Interviewer: How does a small helical protein cover a surface where hydrocarbon side chains and exposed backbone lie between lysines on one side and acidic residues on the other? That is the problem posed by this site on UPF0102 protein HMPREF9071_1484, from Flavobacteriales.

The target sequence is: MAEHNDFGKESEEEAVLYLENLGYEILVRNFYWQSAEIDIIAKYNNILIIVEVKSRRSAYYGEPYSFVNPQKMKLLAKATNHYININNLDMEVRFDIISIIKNNTEHHLEHIEDAFYPF

The starting minibinder, 63 residues long, is: GLSDPELVEETYRRGWAALVDELERAVEEAKGASPARARELFASFRRSYDAHRALMRELRRRM

Structure prediction before any mutation:
Amino acid sequence: MAEHNDFGKESEEEAVLYLENLGYEILVRNFYWQSAEIDIIAKYNNILIIVEVKSRRSAYYGEPYSFVNPQKMKLLAKATNHYININNLDMEVRFDIISIIKNNTEHHLEHIEDAFYPF
Amino acid sequence: GLSDPELVEETYRRGWAALVDELERAVEEAKGASPARARELFASFRRSYDAHRALMRELRRRM
């Protein structure tokens, strides 16, 4: 039973609908390989978009956007490499974040394109 | 020439695999590095990543 995790699942569904409304093609959801999970793999303008969905009920301090830190980026890149190889892809890769804050007073979605770690 | 799909595909996959290897090494080396060294490691990776994306756009433009 996954119903007690409804907030995370609802947030991922919201992210999918948002992306589809913008014209993204959703290729796979919750892609797992080894110790990595990619929340959404999508295609847009012949670019492979690796999407991390971040959701929370509080905007306190809010880092409604954030970068994908190097440790997380490594895991995502390795899983992406596997996905690319098994599908024989030759597409440019972009890493995005969709940040969702949802509580009694707020419901915000922010799409951060090219959310690679700032150096 | 540049219209050889197998050459483009191999160039892409080889480049991406090299990026993954570079990132893995940077993460491992950063664990014991000074903040300045860690920043340089990841800046180097970012340059490689940006270069790979630019190469892919150029290869696609020529097809």
């Amino acid at each position: 039973m996954a119903e007690h995790n409804d907030f995370g699942k609802e947030s991922e569904e919201e992210a999918v609908l948002y992306l589809e409304n913008l014209g993204y093609e959703i290729l796979v959801r919750n892609f797992y390989w080894q110790s990595a999970e990619i929340d959404i793999i999508a295609k847009y303008n012949n670019i492979l978009i690796i999407v991390e969905v971040k959701s929370r009920r509080s905007a306190y301090y809010g880092e409604p956007y954030s970068f994908v830190n190097p440790q997380k980026m490594k895991l995502l890149a390795k899983a992406t490499n596997h996905y690319i190889n098994i599908n024989n892809l030759d597409m440019e890769v972009r890493f995005d974040i969709i940040s969702i804050i949802k509580n009694n007073t707020e419901h915000h979605l922010e799409h951060i394109e090219d959310a690679f770690y700032p150096f | 020439g540049l219209s050889d799909p197998e050459l483009v595909e191999e160039t892409y996959r080889r480049g991406w695999a090299a990026l993954v290897d570079e990132l893995e090494r940077a993460v491992e080396e950063a664990k014991g590095a000074s903040p300045a060294r860690a920043r340089e490691l990841f800046a180097s990776f970012r340059r490689s990543y940006d270069a790979h994306r630019a190469l892919m756009r150029e290869l696609r433009r020529r097809m």

Designer: Binder helix 1 lies mainly along the target's helical stretch from P70 to N85, while helix 2 meets the strand around V93 and neighboring loops. Every structure and binding change here is a computed prediction, unconfirmed by measurement. Each variant is compared with the parent, the best design so far.

Interviewer: What does Y49->R do in helix 2?

Designer: It brings a large predicted loss. The tyrosine hydrogen-bonds to the backbone of target V93 and rests against F95. The variant has no reliable bound model, so I can only infer that a flexible, charged arginine cannot replace that ring and hydroxyl.

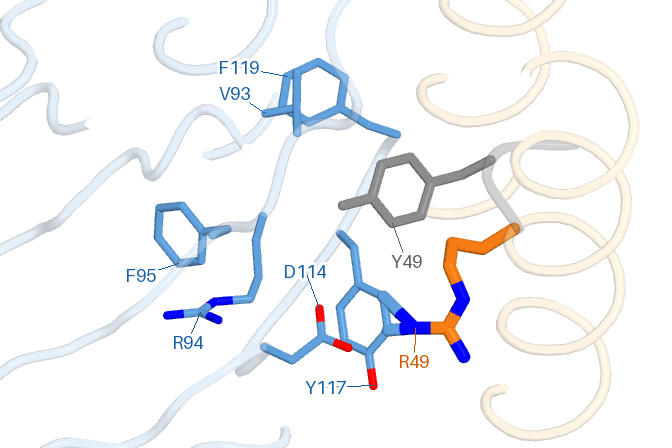
Y49->R near target V93, R94 and F95, with the old side chain gray, the new one orange and target residues blue. In every panel, a dashed line is a polar contact in that particular model; the text counts only contacts that most of the models share.

Interviewer: And R13->Y in helix 1?

Designer: The calculation strongly disfavors it. The arginine only grazes target I84, N85, N88 and L89, and the variant cannot be placed with confidence. A rigid ring may fit badly here, but such light contacts do not explain the size of the loss.

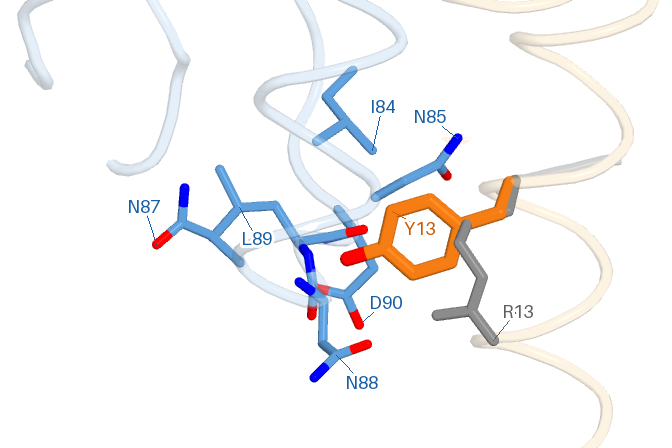
R13->Y, with the variant laid onto the parent's pose, near target I84, N85, N88 and L89.

Interviewer: How does A43->V fare in helix 2?

Designer: Predicted binding is essentially unchanged. A glancing contact with target F119 gives way to an equally faint one with P118. Binder E9 and R57 settle against target D90 and E92, respectively, without evident benefit, so alanine stays.

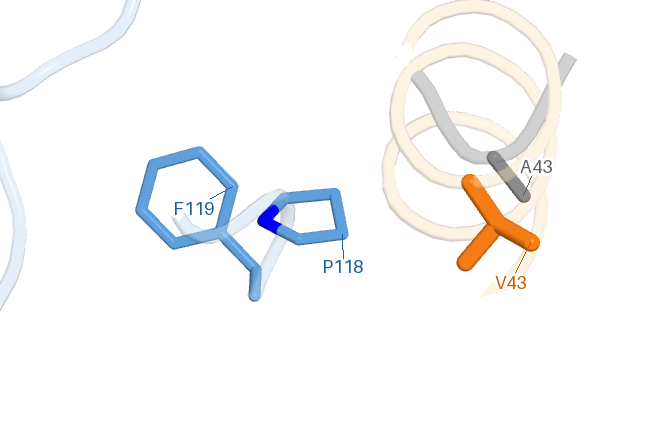
A43->V beside target P118 and F119.

Interviewer: What about reversing a charge in helix 1 with E9->R?

Designer: That is a predicted gain, and the variant becomes the parent. Glutamate hardly reaches target D90, whereas arginine lies against it, and binder R57 adds packing with target E92. Replacing a negative charge beside an acidic loop with a positive one plausibly relieves repulsion.

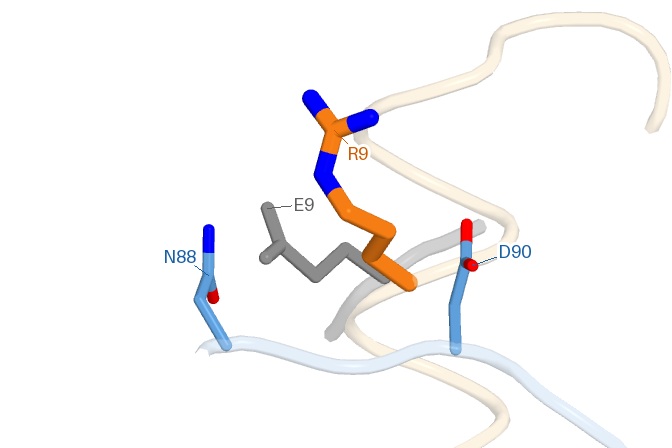
E9->R beside target N88 and D90.

Interviewer: What follows from W16->T, also in helix 1?

Designer: The variant is a far poorer predicted binder. Tryptophan spans target A77, T80, N81 and I84 on the helix and V93 and F95 on the strand. No dependable pose emerges with threonine, which is probably much too small to fill that space.

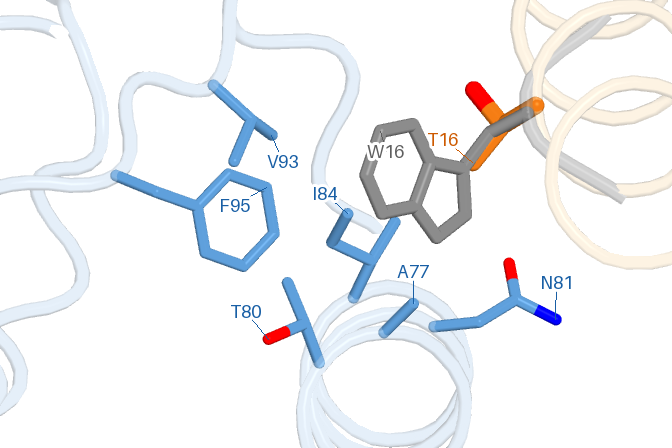
W16->T among target A77, T80, N81, I84, V93 and F95.

Interviewer: Further along that helix, what about E24->M?

Designer: Predicted binding is reduced. Methionine keeps the contact with target K74 but cannot form glutamate's salt bridge to K78, and binder V20 also loses touch with that lysine. This basic patch seems to call for a negative charge.

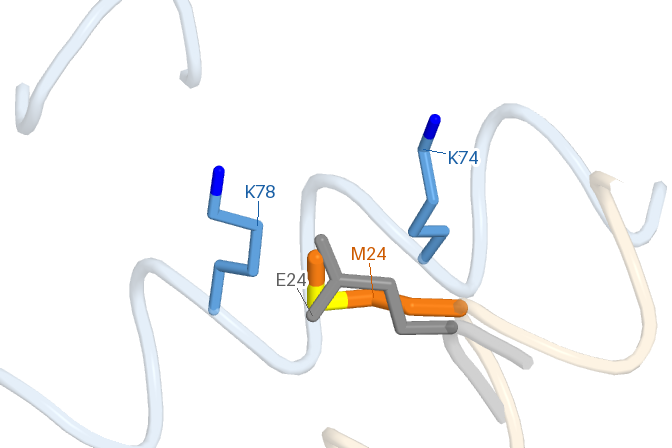
E24->M beside target K74 and K78.

Interviewer: And M56->L in helix 2?

Designer: The calculation has no real preference. Methionine brushes target D90, while leucine leans on E92. Trading one nonpolar side chain for another beside these acids apparently offers little, and the parent keeps methionine.

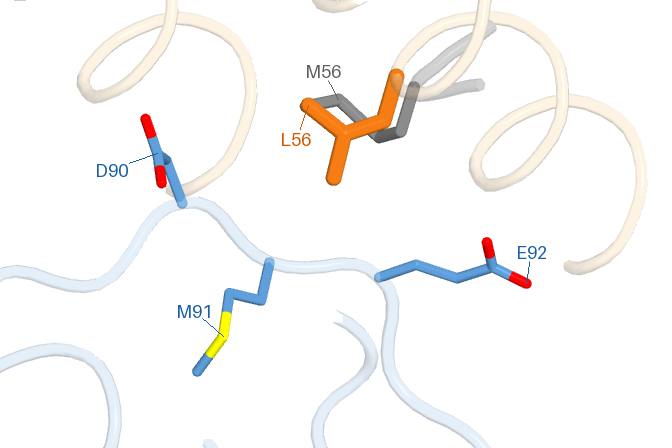
M56->L near target D90, M91 and E92.

Interviewer: What happens next door with R57->S?

Designer: This variant is predicted to bind more weakly. Arginine lies along target E92 and forms a salt bridge with it, while serine makes no lasting target contact. The likely cost is the loss of both reach and charge.

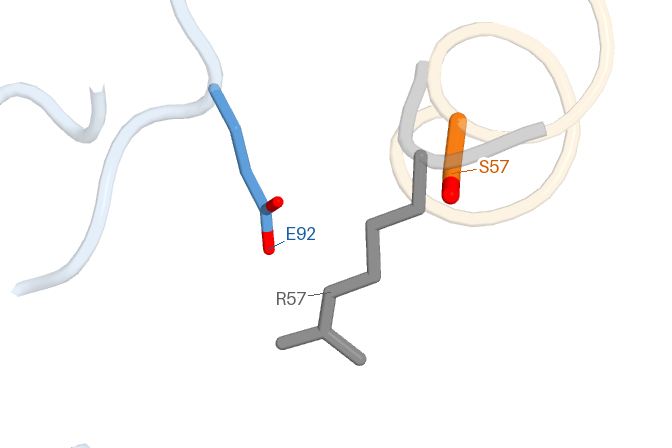
R57->S near target E92.

Interviewer: Back in helix 1, how does L23->F compare?

Designer: It is disfavored by the calculation. Phenylalanine retains leucine's contacts with target M73 and K74 and also reaches F116. Binder E28 gains a salt bridge to target K74, but binder V20 loses contact with target N81. The ring may disturb neighboring packing enough to outweigh what it adds.

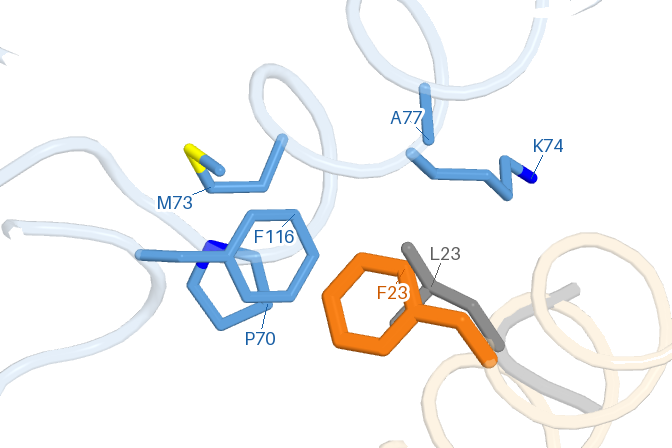
L23->F near target M73, K74 and F116.

Interviewer: What does R9->Y do?

Designer: It gives a predicted loss. Both side chains rest against target D90, but tyrosine has no positive charge, which may be the reason. Contacts also shift elsewhere: target F116 gains binder R46 and loses Y49, while binder M56 meets target M91 and E92.

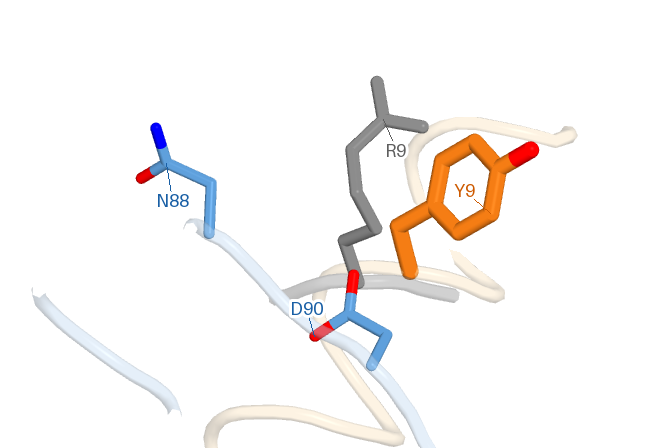
R9->Y beside target N88 and D90.

Interviewer: And V27->L, toward the end of helix 1?

Designer: That makes a poorer predicted binder. Valine sits against target P70 and K74, and leucine keeps those while extending to Q71. The contacts show no obvious penalty, though compact valine may fit the start of the target helix more comfortably.

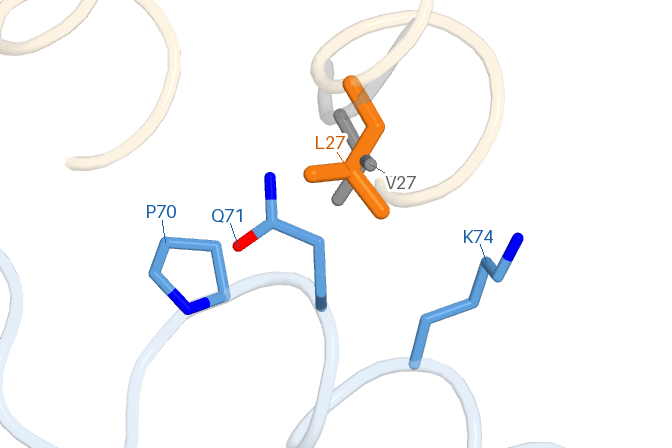
V27->L beside target P70, Q71 and K74.

Interviewer: In helix 2, what comes of F45->I?

Designer: Predicted binding is reduced. Either residue touches target F116, so the difference may lie in how they meet it. A flat aromatic ring probably matches that phenylalanine better than a shorter, branched chain does.

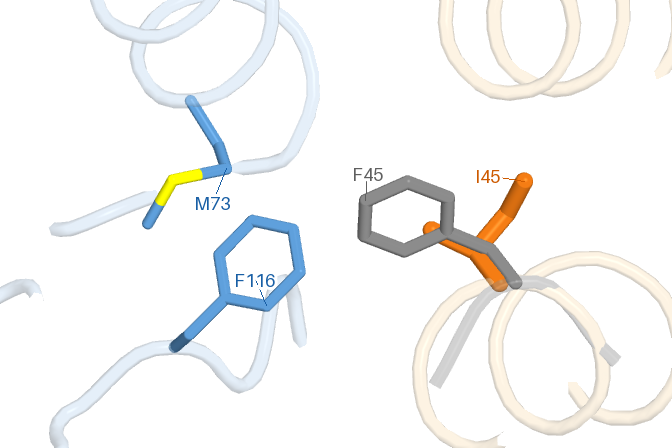
F45->I near target M73 and F116.

Interviewer: What about the same exchange a turn earlier, F42->I?

Designer: Here the predicted loss is large. Phenylalanine reaches both target P70 and F119, whereas isoleucine holds no persistent contact. The ring appears to bridge the target's helix and its terminal loop, a span that isoleucine cannot cover.

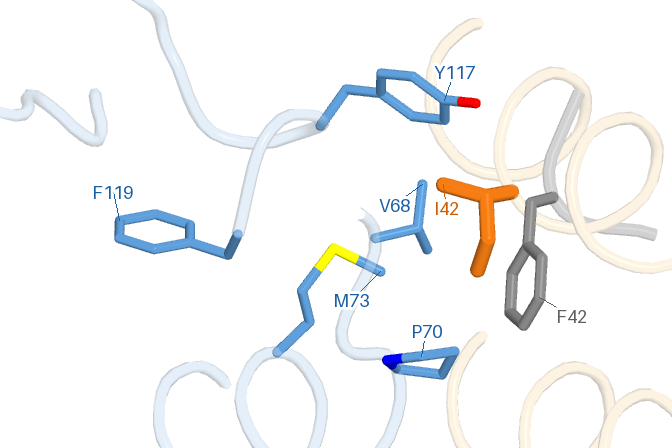
F42->I near target P70, M73, Y117 and F119.

Interviewer: How does A43->I fare?

Designer: It is predicted to bind more tightly, and it joins R9 in the parent. Neither alanine nor isoleucine touches the target steadily in this comparison. Elsewhere, binder E24 gains packing with target K78, while binder R57 loses packing with target E92. These contacts do not explain the gain, or why valine makes no difference in the starting design.

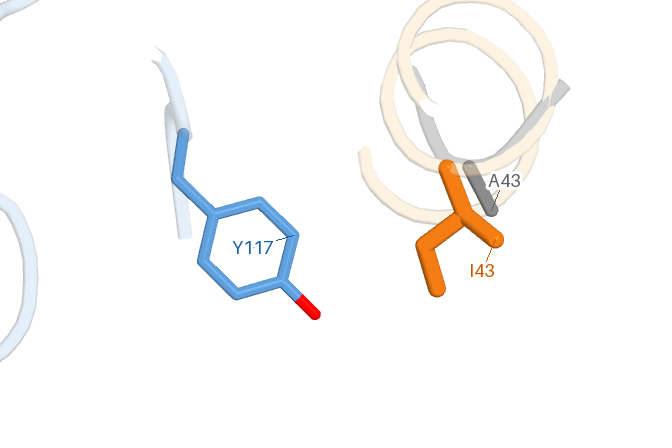
A43->I with target Y117.

Interviewer: On that parent, what does E24->Q do?

Designer: Predicted binding is sharply reduced. Glutamine still touches target K74 but loses the packing and salt bridge with K78, although binder R57 regains packing with target E92. Glutamine is close to glutamate in shape, so this result, like the methionine one, points to the missing charge.

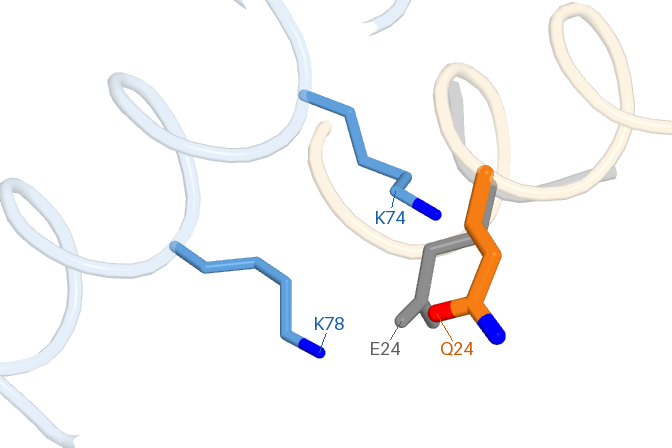
E24->Q beside target K74 and K78.

Interviewer: And R9->K?

Designer: Predicted binding is about the same, so arginine stays. Lysine keeps the contact with target D90 and adds a salt bridge there, while also touching N88 and hydrogen-bonding to its backbone. Since both basic residues do well relative to glutamate and tyrosine, charge seems to matter more than the exact contacts.

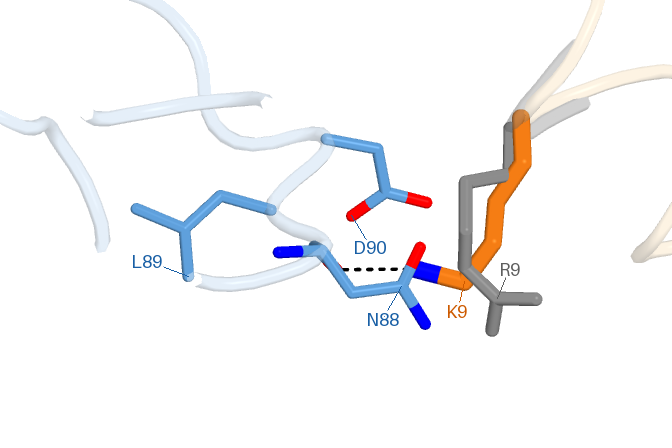
R9->K near target N88, L89 and D90.

Interviewer: What is the effect of adding a hydroxyl with F45->Y?

Designer: The variant is predicted to bind far more weakly. The ring still meets target F116, and binder W16 even gains a hydrogen bond to target N81, so the contacts leave this unexplained. One possibility is that the hydroxyl is buried without a partner. Taken with isoleucine, it suggests a need for a wholly nonpolar ring.

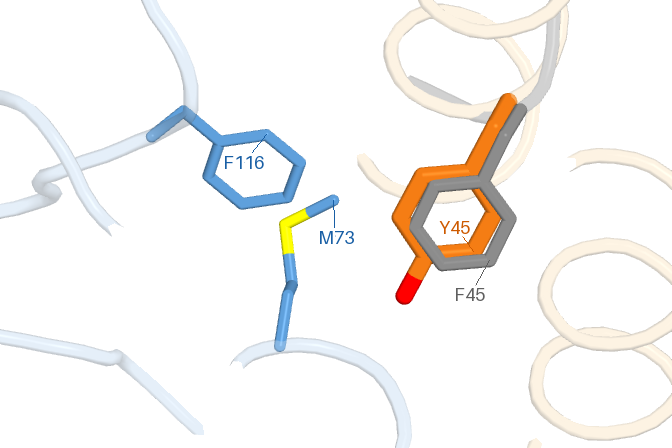
F45->Y near target M73 and F116.

Interviewer: What about S3->T, in the binder's opening loop?

Designer: It leaves predicted binding practically unchanged. Neither residue stays in contact with the target, so an extra methyl group presumably has little to act on. Serine is retained.

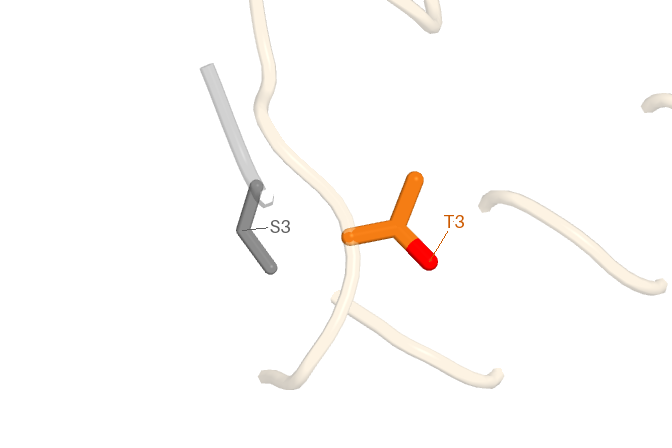
S3->T, with no target residue close enough to be drawn.

Interviewer: And Y12->N in helix 1?

Designer: It is favored by the calculation and is carried forward. Tyrosine lies against target I84, L89, D90 and M91 and hydrogen-bonds to the M91 backbone. Asparagine gives up that packing but bonds to the backbones of both L89 and M91.

Elsewhere, binder R9 gains contact with target N88, and binder R53 meets target R94 and bonds to the V93 backbone, while binder R60 loses its bond to the backbone of target D90. A small amide may match this loop's backbone better and let neighboring side chains settle closer.

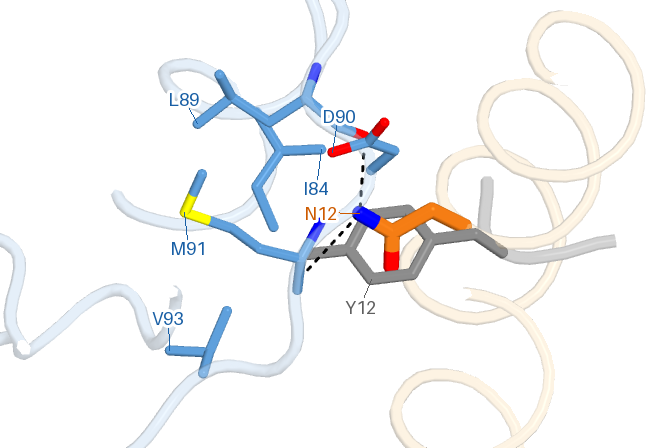
Y12->N near target I84, L89, D90 and M91.

Interviewer: Which design comes out best overall?

Designer: The one combining E9->R, Y12->N and A43->I. It is a far better predicted binder than the start, and its interface is modelled with confidence. In that model, binder I43 does rest against target F119, though this does not establish why the substitution helps.

Its sequence is: GLSDPELVRETNRRGWAALVDELERAVEEAKGASPARARELFISFRRSYDAHRALMRELRRRM

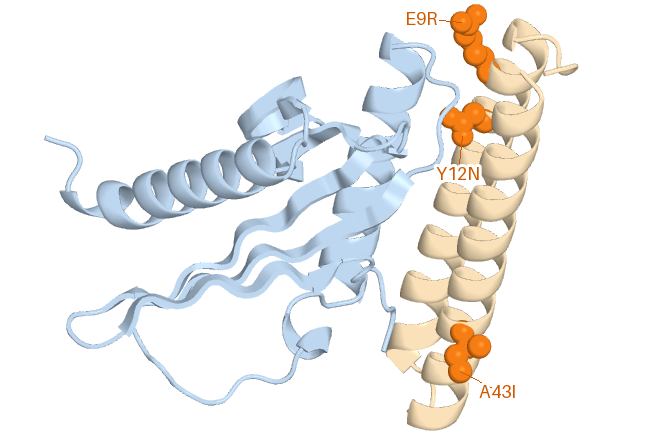
The whole final complex, with the target pale blue, the binder pale orange and the side chains that differ from the start as orange spheres.

Interviewer: What, then, does this target want from a binder?

Designer: The predictions favor an aromatic core. Binder W16 spans the target's helix and strand, F42 lies by target P70 and the terminal loop, F45 meets target F116, and Y49 pairs ring packing with a hydrogen bond to the backbone of target V93. Every replacement examined at these positions is disfavored, even a single added hydroxyl at 45.

Around that core, they favor complementary charges: glutamate at binder position 24 for target K78, arginine or lysine at 9 for target D90, and arginine at 57 for target E92. They also prefer a small amide at binder position 12, bonding to the target loop's backbone, and isoleucine at 43, for less certain reasons. Binder positions 3 and 56 tolerate the conservative substitutions examined.

The changes to avoid, by these predictions, are shrinking the core rings, neutralizing the paired charges, putting tyrosine at binder position 13, and enlarging binder L23 or V27, where a bigger side chain touches more of the target yet is expected to weaken binding.